# Editing a minibinder against an OsmC family peroxiredoxin

The target is an OsmC family peroxiredoxin from Methanosarcinales, possibly a single domain of the protein. Its site spans several strands, with neighbouring helical and loop residues, and is rich in charged side chains, threonines and valines.

Target sequence: MEDKFLFSNTLKWNSGYQATMFFGDKASFEFATPPEFHGPEGFISPEELFVASAHACALTTFIARTKKAGINILSYESSAEGTLEKVEGVRRFTTIVVKPRIKTDGDKETVKEIVKQVEQNALVFNSMKADVTIDAIIE

Starting binder, 92 residues: SNYSPEAEELVRKYSAQLQALPSAEEQMAFVRRVYAELAGLSPRTALYILYRMKDAGGFERSSPVAELFREHFRELNREAERERREQERRQQ

Predicted complex (target, then binder):
């Protein structure tokens, strides 16, 4: 397997603050500047996409590690929130909290340790200045 | 800044003090002490100050110091959510 991987997407501007994002021949979606920054209602925003990348990475990393550990996961549902605020005159995301509710028939303490490993090691988190924290409920 | 000049001064003061400490053990003890000292502030303000300290320190994600910060972030996020839910109930 190569040590370098490329990931890409394209977009087409439609009008105003609104565009369509494409991921090759996979799904596409419309997005826009959010209403908080004077964009139209009802679209996914770049801010939500930033939070979503961490949110998705938490799940996929968790699944990979639980499979490697032989832990069966019965369900995984979660929410995530990112805080965008001014730091020294510049807006940036400071924190993202991911709150999964996880059901398992495996050892719960082992799952807690795996969550800690995900928090420490998920690839997308390594590229973020925002601090990503996972606050899981394990049932 | 979304925070008071006093909060920003605490960021500067605590960040400088943290970075002056020579070991992870001393840094962790200091972070615990700051967390306790911030108990009188709103959870969101406390979280901001601690985040700024961690960010300025440049700690590796897997380090014990970074893990201690994240433990405090979890607690403060829970507190902030409780306050937000309580406020929403009063407005309904």
């Amino acid at each position: 397997m190569e040590d370098k991987f490329l990931f890409s997407n394209t977009l087409k501007w439609n009008s105003g603050y609104q565009a369509t994002m494409f991921f090759g021949d996979k799904a596409s979606f419309e997005f826009a500047t959010p209403p908080e920054f004077h964009g139209p209602e009802g679209f996914i925003s770049p801010e939500e996409l930033f939070v979503a990348s961490a949110h998705a990475c938490a799940l996929t990393t968790f699944i990979a590690r639980t499979k490697k550990a032989g832990i069966n996961i019965l369900s995984y549902e979660s929410s995530a929130e990112g805080t965008l605020e001014k730091v020294e005159g510049v807006r940036r995301f400071t924190t993202i909290v991911v709150k999964p509710r996880i059901k398992t028939d495996g050892d719960k303490e082992t799952v807690k340790e795996i969550v800690k490993q995900v928090e420490q090691n998920a690839l997308v988190f390594n590229s973020m200045k925002a601090d990503v924290t996972i606050d899981a409920i394990i049932e | 800044s979304n925070y008071s000049p006093e909060a920003e001064e605490l960021v500067r003061k605590y960040s400088a003090q943290l970075q002056a400490l020579p070991s992870a053990e001393e840094q962790m003890a200091f972070v615990r002490r700051v967390y306790a000292e911030l108990a009188g502030l709103s959870p969101r303000t406390a979280l901001y100050i601690l985040y700024r300290m961690k960010d300025a320190g440049g700690f590796e994600r897997s380090s014990p110091v970074a893990e201690l910060f994240r433990e405090h972030f979890r607690e403060l996020n829970r507190e902030a959510e409780r306050e937000r839910r309580e406020q929403e109930r009063r407005q309904q």

All structures and effects on binding described here are computed predictions, not laboratory measurements. Each mutant is built from the best design so far, called the template. Edited residues belong to the binder, and their contact partners to the target.

## 1. N2R, R52N, R74V, R78H

Asn2 hydrogen-bonds to the target's Lys86 backbone, while Arg52, Arg74 and Arg78 form salt bridges with Glu88, Glu119 and Asp135, respectively. In predicted binding, these edits are a large step backward from the template. No reliable pose emerges. Removing three arginines that face acids is a plausible cause, though no edit is isolated.

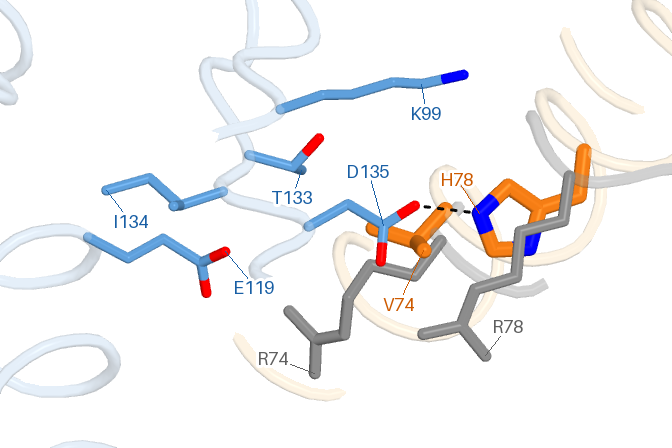
R74V and R78H near target Glu119 and Asp135, with old side chains gray, new ones orange and target residues blue. The close-ups each come from a single predicted structure, whose polar contacts are dashed; the text follows the consensus of the predictions, so the two can differ.

## 2. Y51V

Tyr51, on helix 3, lies against the target's Arg92, Thr94 and Asp131 and hydrogen-bonds to the Lys129 backbone. Compared with the template, Y51V produces looser predicted binding. Valine keeps only Thr94, while binder Arg61 gains target Asn126. In this setting, the shorter side chain probably covers too little of the surface.

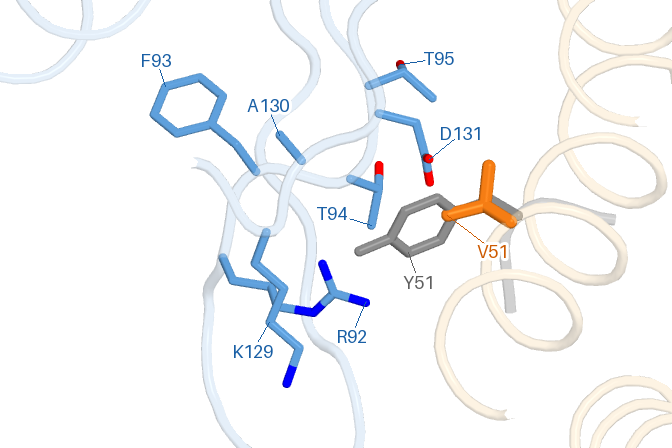
Y51V beside target Arg92, Thr94, Lys129 and Asp131.

## 3. N2W, R61Y, R78Y, E81Q

In the binder's loops, Asn2 bonds to the Lys86 backbone and Arg61 touches Phe125. On helix 4, Arg78 pairs with Asp135 and Glu81 with Lys99. Against the template, this mutant is predicted to be far weaker. It cannot be placed with confidence, perhaps because two charge pairs disappear as bulky rings arrive.

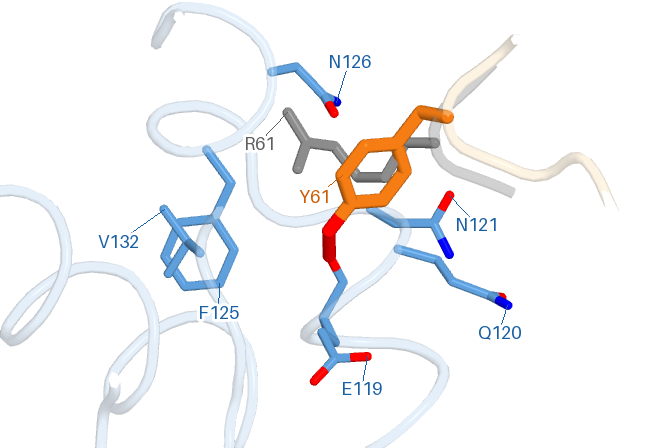
R61Y near target Gln120, Phe125 and Asn126.

## 4. N77H

Asn77, on helix 4, touches the target's Val97. In modelled binding, N77H improves on the template and is carried forward. Histidine reaches Thr95 and Thr133 as well as Val97, suggesting that its flat, polar ring covers this strand surface better. Binder Tyr51 and Arg74 also gain contact with Ala130 and Ile134, respectively, while binder Lys54 loses its packing against Asp131.

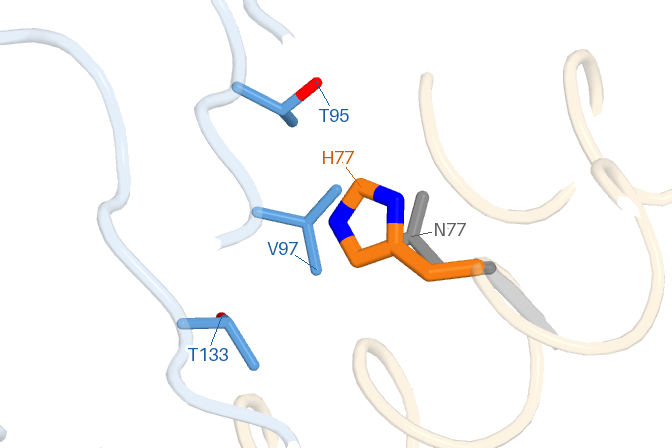
N77H beside target Thr95, Val97 and Thr133.

## 5. R74Q

Arg74, on helix 4, forms a salt bridge with Glu119, lies along Thr133, Ile134 and Asp135, and hydrogen-bonds to the Ile134 backbone. R74Q is expected to bind more loosely than the template. Glutamine keeps the backbone bond and the Asp135 contact, so the lost charge pair and shorter reach are the likely costs.

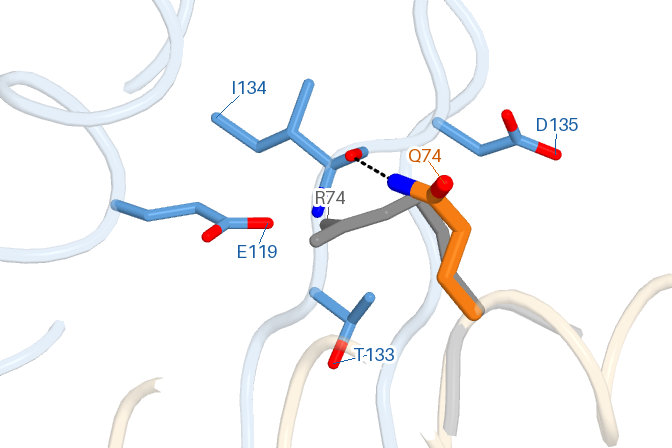
R74Q near target Glu119, Ile134 and Asp135.

## 6. R74H

The same arginine, spanning from the target's helical Glu119 to the strand around Ile134, now becomes histidine. The prediction versus the template is much weaker binding. Histidine hydrogen-bonds to Glu119 and touches Thr133 but loses Ile134 and Asp135, and binder Tyr51 loses Ala130. A short, mostly neutral ring apparently replaces neither arginine's charge nor its backbone bond.

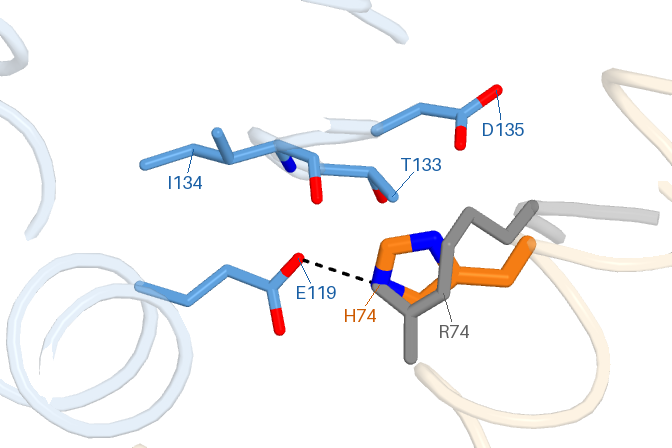
R74H near target Glu119, Thr133 and Ile134.

## 7. Y3R, R61I, R70Y, R74Y

Tyr3 hydrogen-bonds to Glu85, and Arg61 touches Phe125 and bonds to the backbones of Glu119 and Val132. Arg70 and Arg74 both pair with Glu119. In computed binding, the mutant falls far behind the template. No dependable pose is found. Stripping both positive partners from Glu119 may contribute, although the loop edits could matter too.

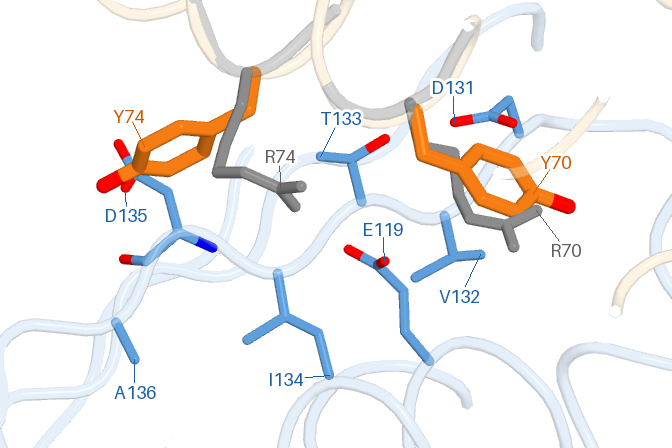
R74Y and R70Y, laid onto the template's pose, near target Glu119, Thr133 and Asp135.

## 8. R78Y, R84L

On helix 4, Arg78 and Arg84 form salt bridges with the target's Asp135 and Glu81, respectively. Compared with the template, these edits loosen predicted binding. Neither new residue holds a lasting contact, and binder Arg44 loses its links to Glu85, Thr94 and Thr95. Uncharged side chains probably offer these acids little.

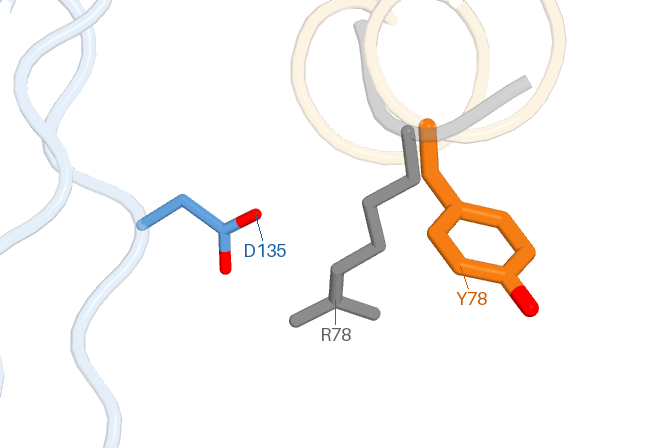
R78Y near target Asp135.

## 9. K54L, E67R, H72L, H77R

Lys54 pairs with Asp131, and Glu67 touches Lys116 and bonds to Gln120, close to the like-charged Glu119. His72 has no regular partner, while His77 covers Thr95, Val97 and Thr133. Against the template, modelled binding is far weaker. The pose is uncertain, so losing the salt bridge and the histidine ring is only a possible explanation.

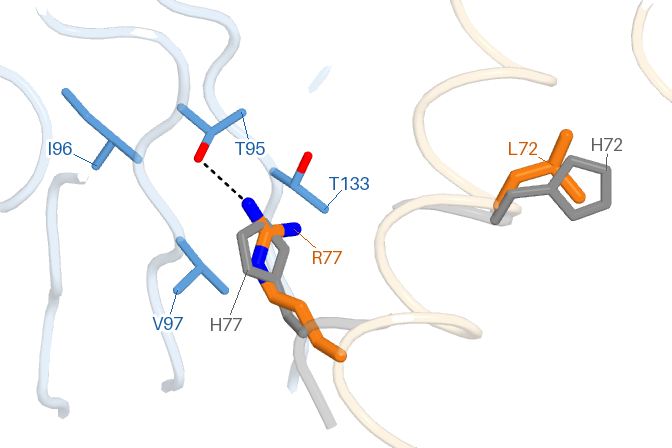
H77R and H72L, shown with target Thr95, Val97 and Thr133.

## 10. D55E, E67D

Asp55, on helix 3, pairs with Arg92 and Lys129. Glu67, on helix 4, sits by Lys116, Glu119 and Gln120. In predicted binding, the mutant is an improvement and becomes the template.

Glu55 pairs with Arg92 alone. Asp67 keeps the Gln120 hydrogen bond, gains a salt bridge with Lys116 and no longer lies close to Glu119. Binder Arg74 loses its packing against Ile134. The shorter acid at 67 may trade repulsion for attraction, but the two edits cannot be judged separately.

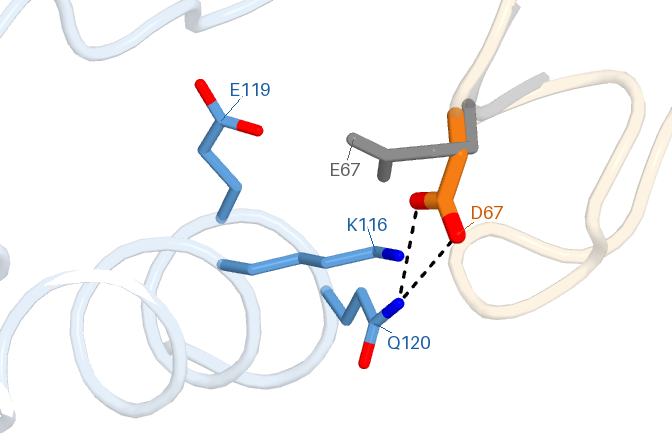
E67D among target Lys116, Glu119 and Gln120.

## 11. E55D, D67Q

Glu55 pairs with Arg92, while Asp67 engages Lys116 and Gln120. These edits produce looser computed binding than the template. The restored Asp55 pairs only with Lys129, and Gln67 merely rests against Gln120. Losing the attraction to target Arg92, Lys116 or both is the likely cause.

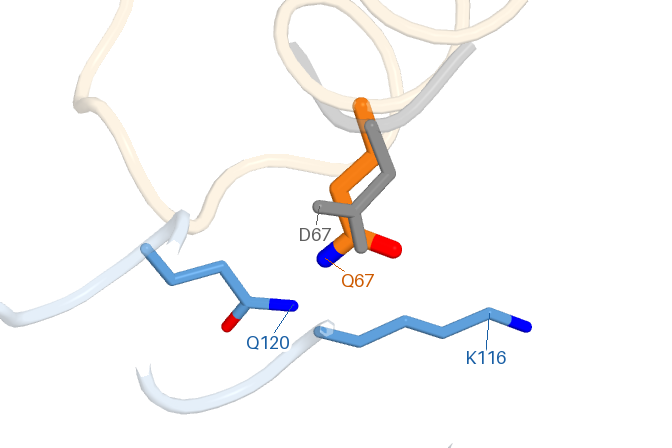
D67Q near target Lys116 and Gln120.

## 12. E60D, F73I

Glu60, in a loop, has no persistent target contact, and Phe73, on helix 4, leans on Asp131. Versus the template, predicted binding is much weaker. Asp60 also lacks a partner and Ile73 only grazes Asp131 and Thr133, although binder His77 regains Thr95. Poorer packing or an altered loop might contribute, but the contacts do not explain so large a loss.

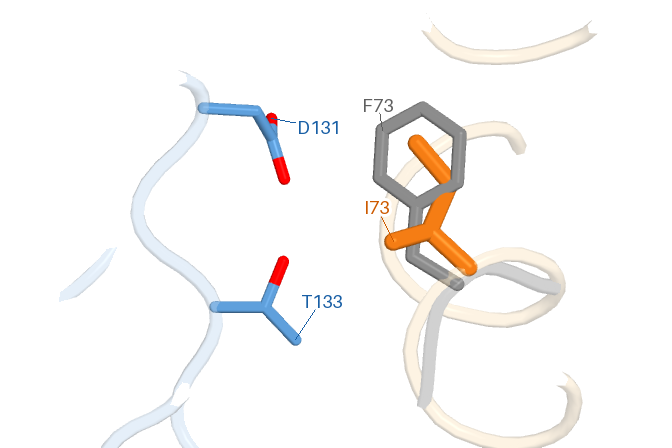
F73I near target Asp131 and Thr133.

## 13. Y3F, R44E, Y51E, K54R

Tyr3 and Arg44 both engage Glu85, and Arg44 also hydrogen-bonds to Thr83, Thr94 and Thr95. Tyr51 contacts the patch from Arg92 to Asp131, and Lys54 pairs with Asp131. In expected binding, this is a major step back from the template. No trustworthy pose results. The new glutamates may be repelled by target Glu85 and Asp131.

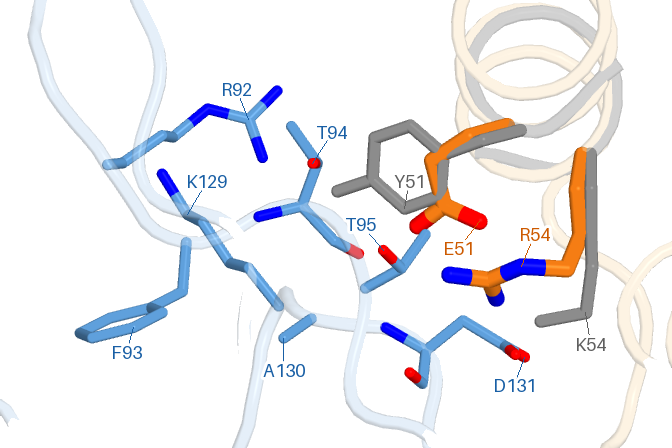
Y51E and K54R, laid onto the template's pose, near target Arg92, Thr94 and Asp131.

## 14. Y51V

In the current template, Tyr51 hydrogen-bonds to Arg92 and the Lys129 backbone and touches Thr94, Thr95 and Asp131. Y51V now produces roughly equivalent predicted binding, and the template keeps its tyrosine. Valine touches only Thr95, which binder His77 also picks up. The same edit hurt in mutant 2, so its cost seems to depend on the surrounding sequence.

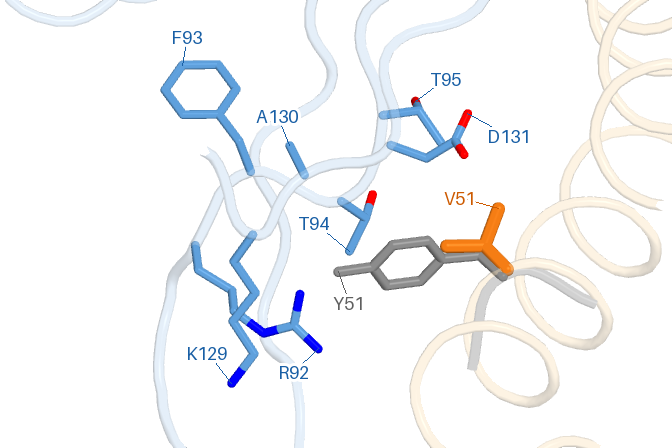
Y51V beside target Arg92, Thr94, Thr95 and Asp131.

## 15. V31I, Y51V, F73I, R85A

Val31, on helix 2, and Arg85, on helix 4, make no sustained target contact. Tyr51 bonds to Arg92 and Lys129, covers Thr94 and Thr95, and shares Asp131 with Phe73. Against the template, the mutant is predicted to be stronger, and all four edits are kept.

Val51 now meets Thr94, Thr95 and Asp131, and Ile73 settles against Asp131. Target Thr95 gains binder His77 and loses binder Leu47. Neither Y51V nor F73I belonged to an improvement before. They may fit better together, or the edits at 31 and 85 may adjust the helices; the contacts cannot settle this.

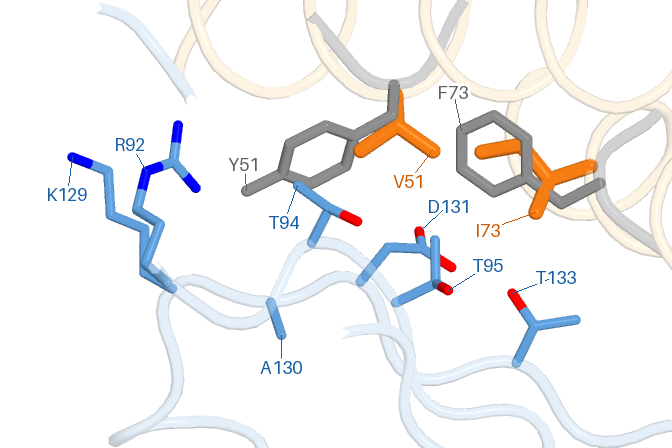
Y51V and F73I near target Thr94, Thr95 and Asp131.

## 16. E55F, R74G

Glu55 pairs with Arg92, while Arg74 pairs with Glu119 and holds the strand from Thr133 to Asp135. Compared with the template, these edits produce far looser modelled binding. No convincing pose remains. Neither replacement can form a salt bridge, and glycine may also destabilize helix 4.

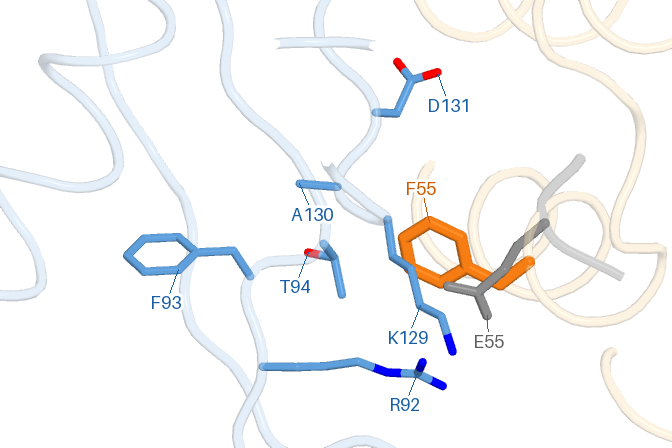
E55F near target Arg92, Lys129 and Asp131.

## What this target wants from a binder

The best design is mutant 15, predicted to bind far better than the start. It carries V31I, Y51V, D55E, E67D, F73I, N77H and R85A.

Final sequence: SNYSPEAEELVRKYSAQLQALPSAEEQMAFIRRVYAELAGLSPRTALYILVRMKEAGGFERSSPVADLFREHIRELHREAERERAEQERRQQ

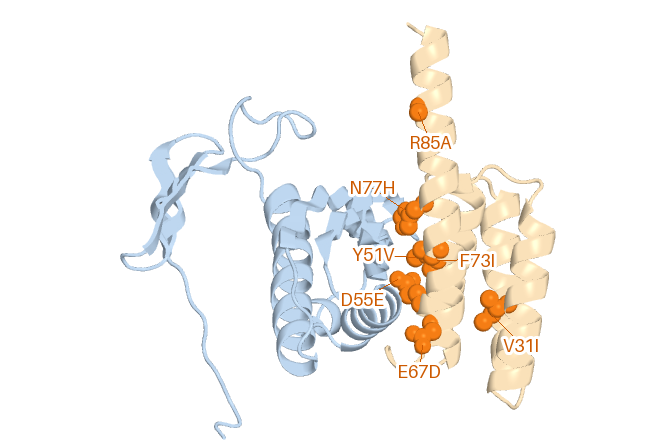
The final complex, with the target pale blue, the binder pale orange and side chains that differ from the start as orange spheres.

The predictions favor matched charges along binder helices 3 and 4. Arginine at 74 has the clearest support, since it reaches both target Glu119 and the Ile134 backbone, and both single replacements fare worse. Binder Arg52, Lys54, Arg70, Arg78 and Arg84 pair with target Glu88, Asp131, Glu119, Asp135 and Glu81, respectively. Acids at binder positions 55, 67 and 81 face Arg92, Lys116 and Lys99. Evidence for these other charges comes only from combined edits.

Over the target's strands, the predictions favor histidine at binder position 77, and accept valine at 51 and isoleucine at 73 in the final combination. In the binder's loops, Asn2, Tyr3 and Arg61 supply further hydrogen bonds. The predictions disfavor removing several salt bridges at once, exchanging interface arginines for short or aromatic residues, and placing new acids beside the target's own.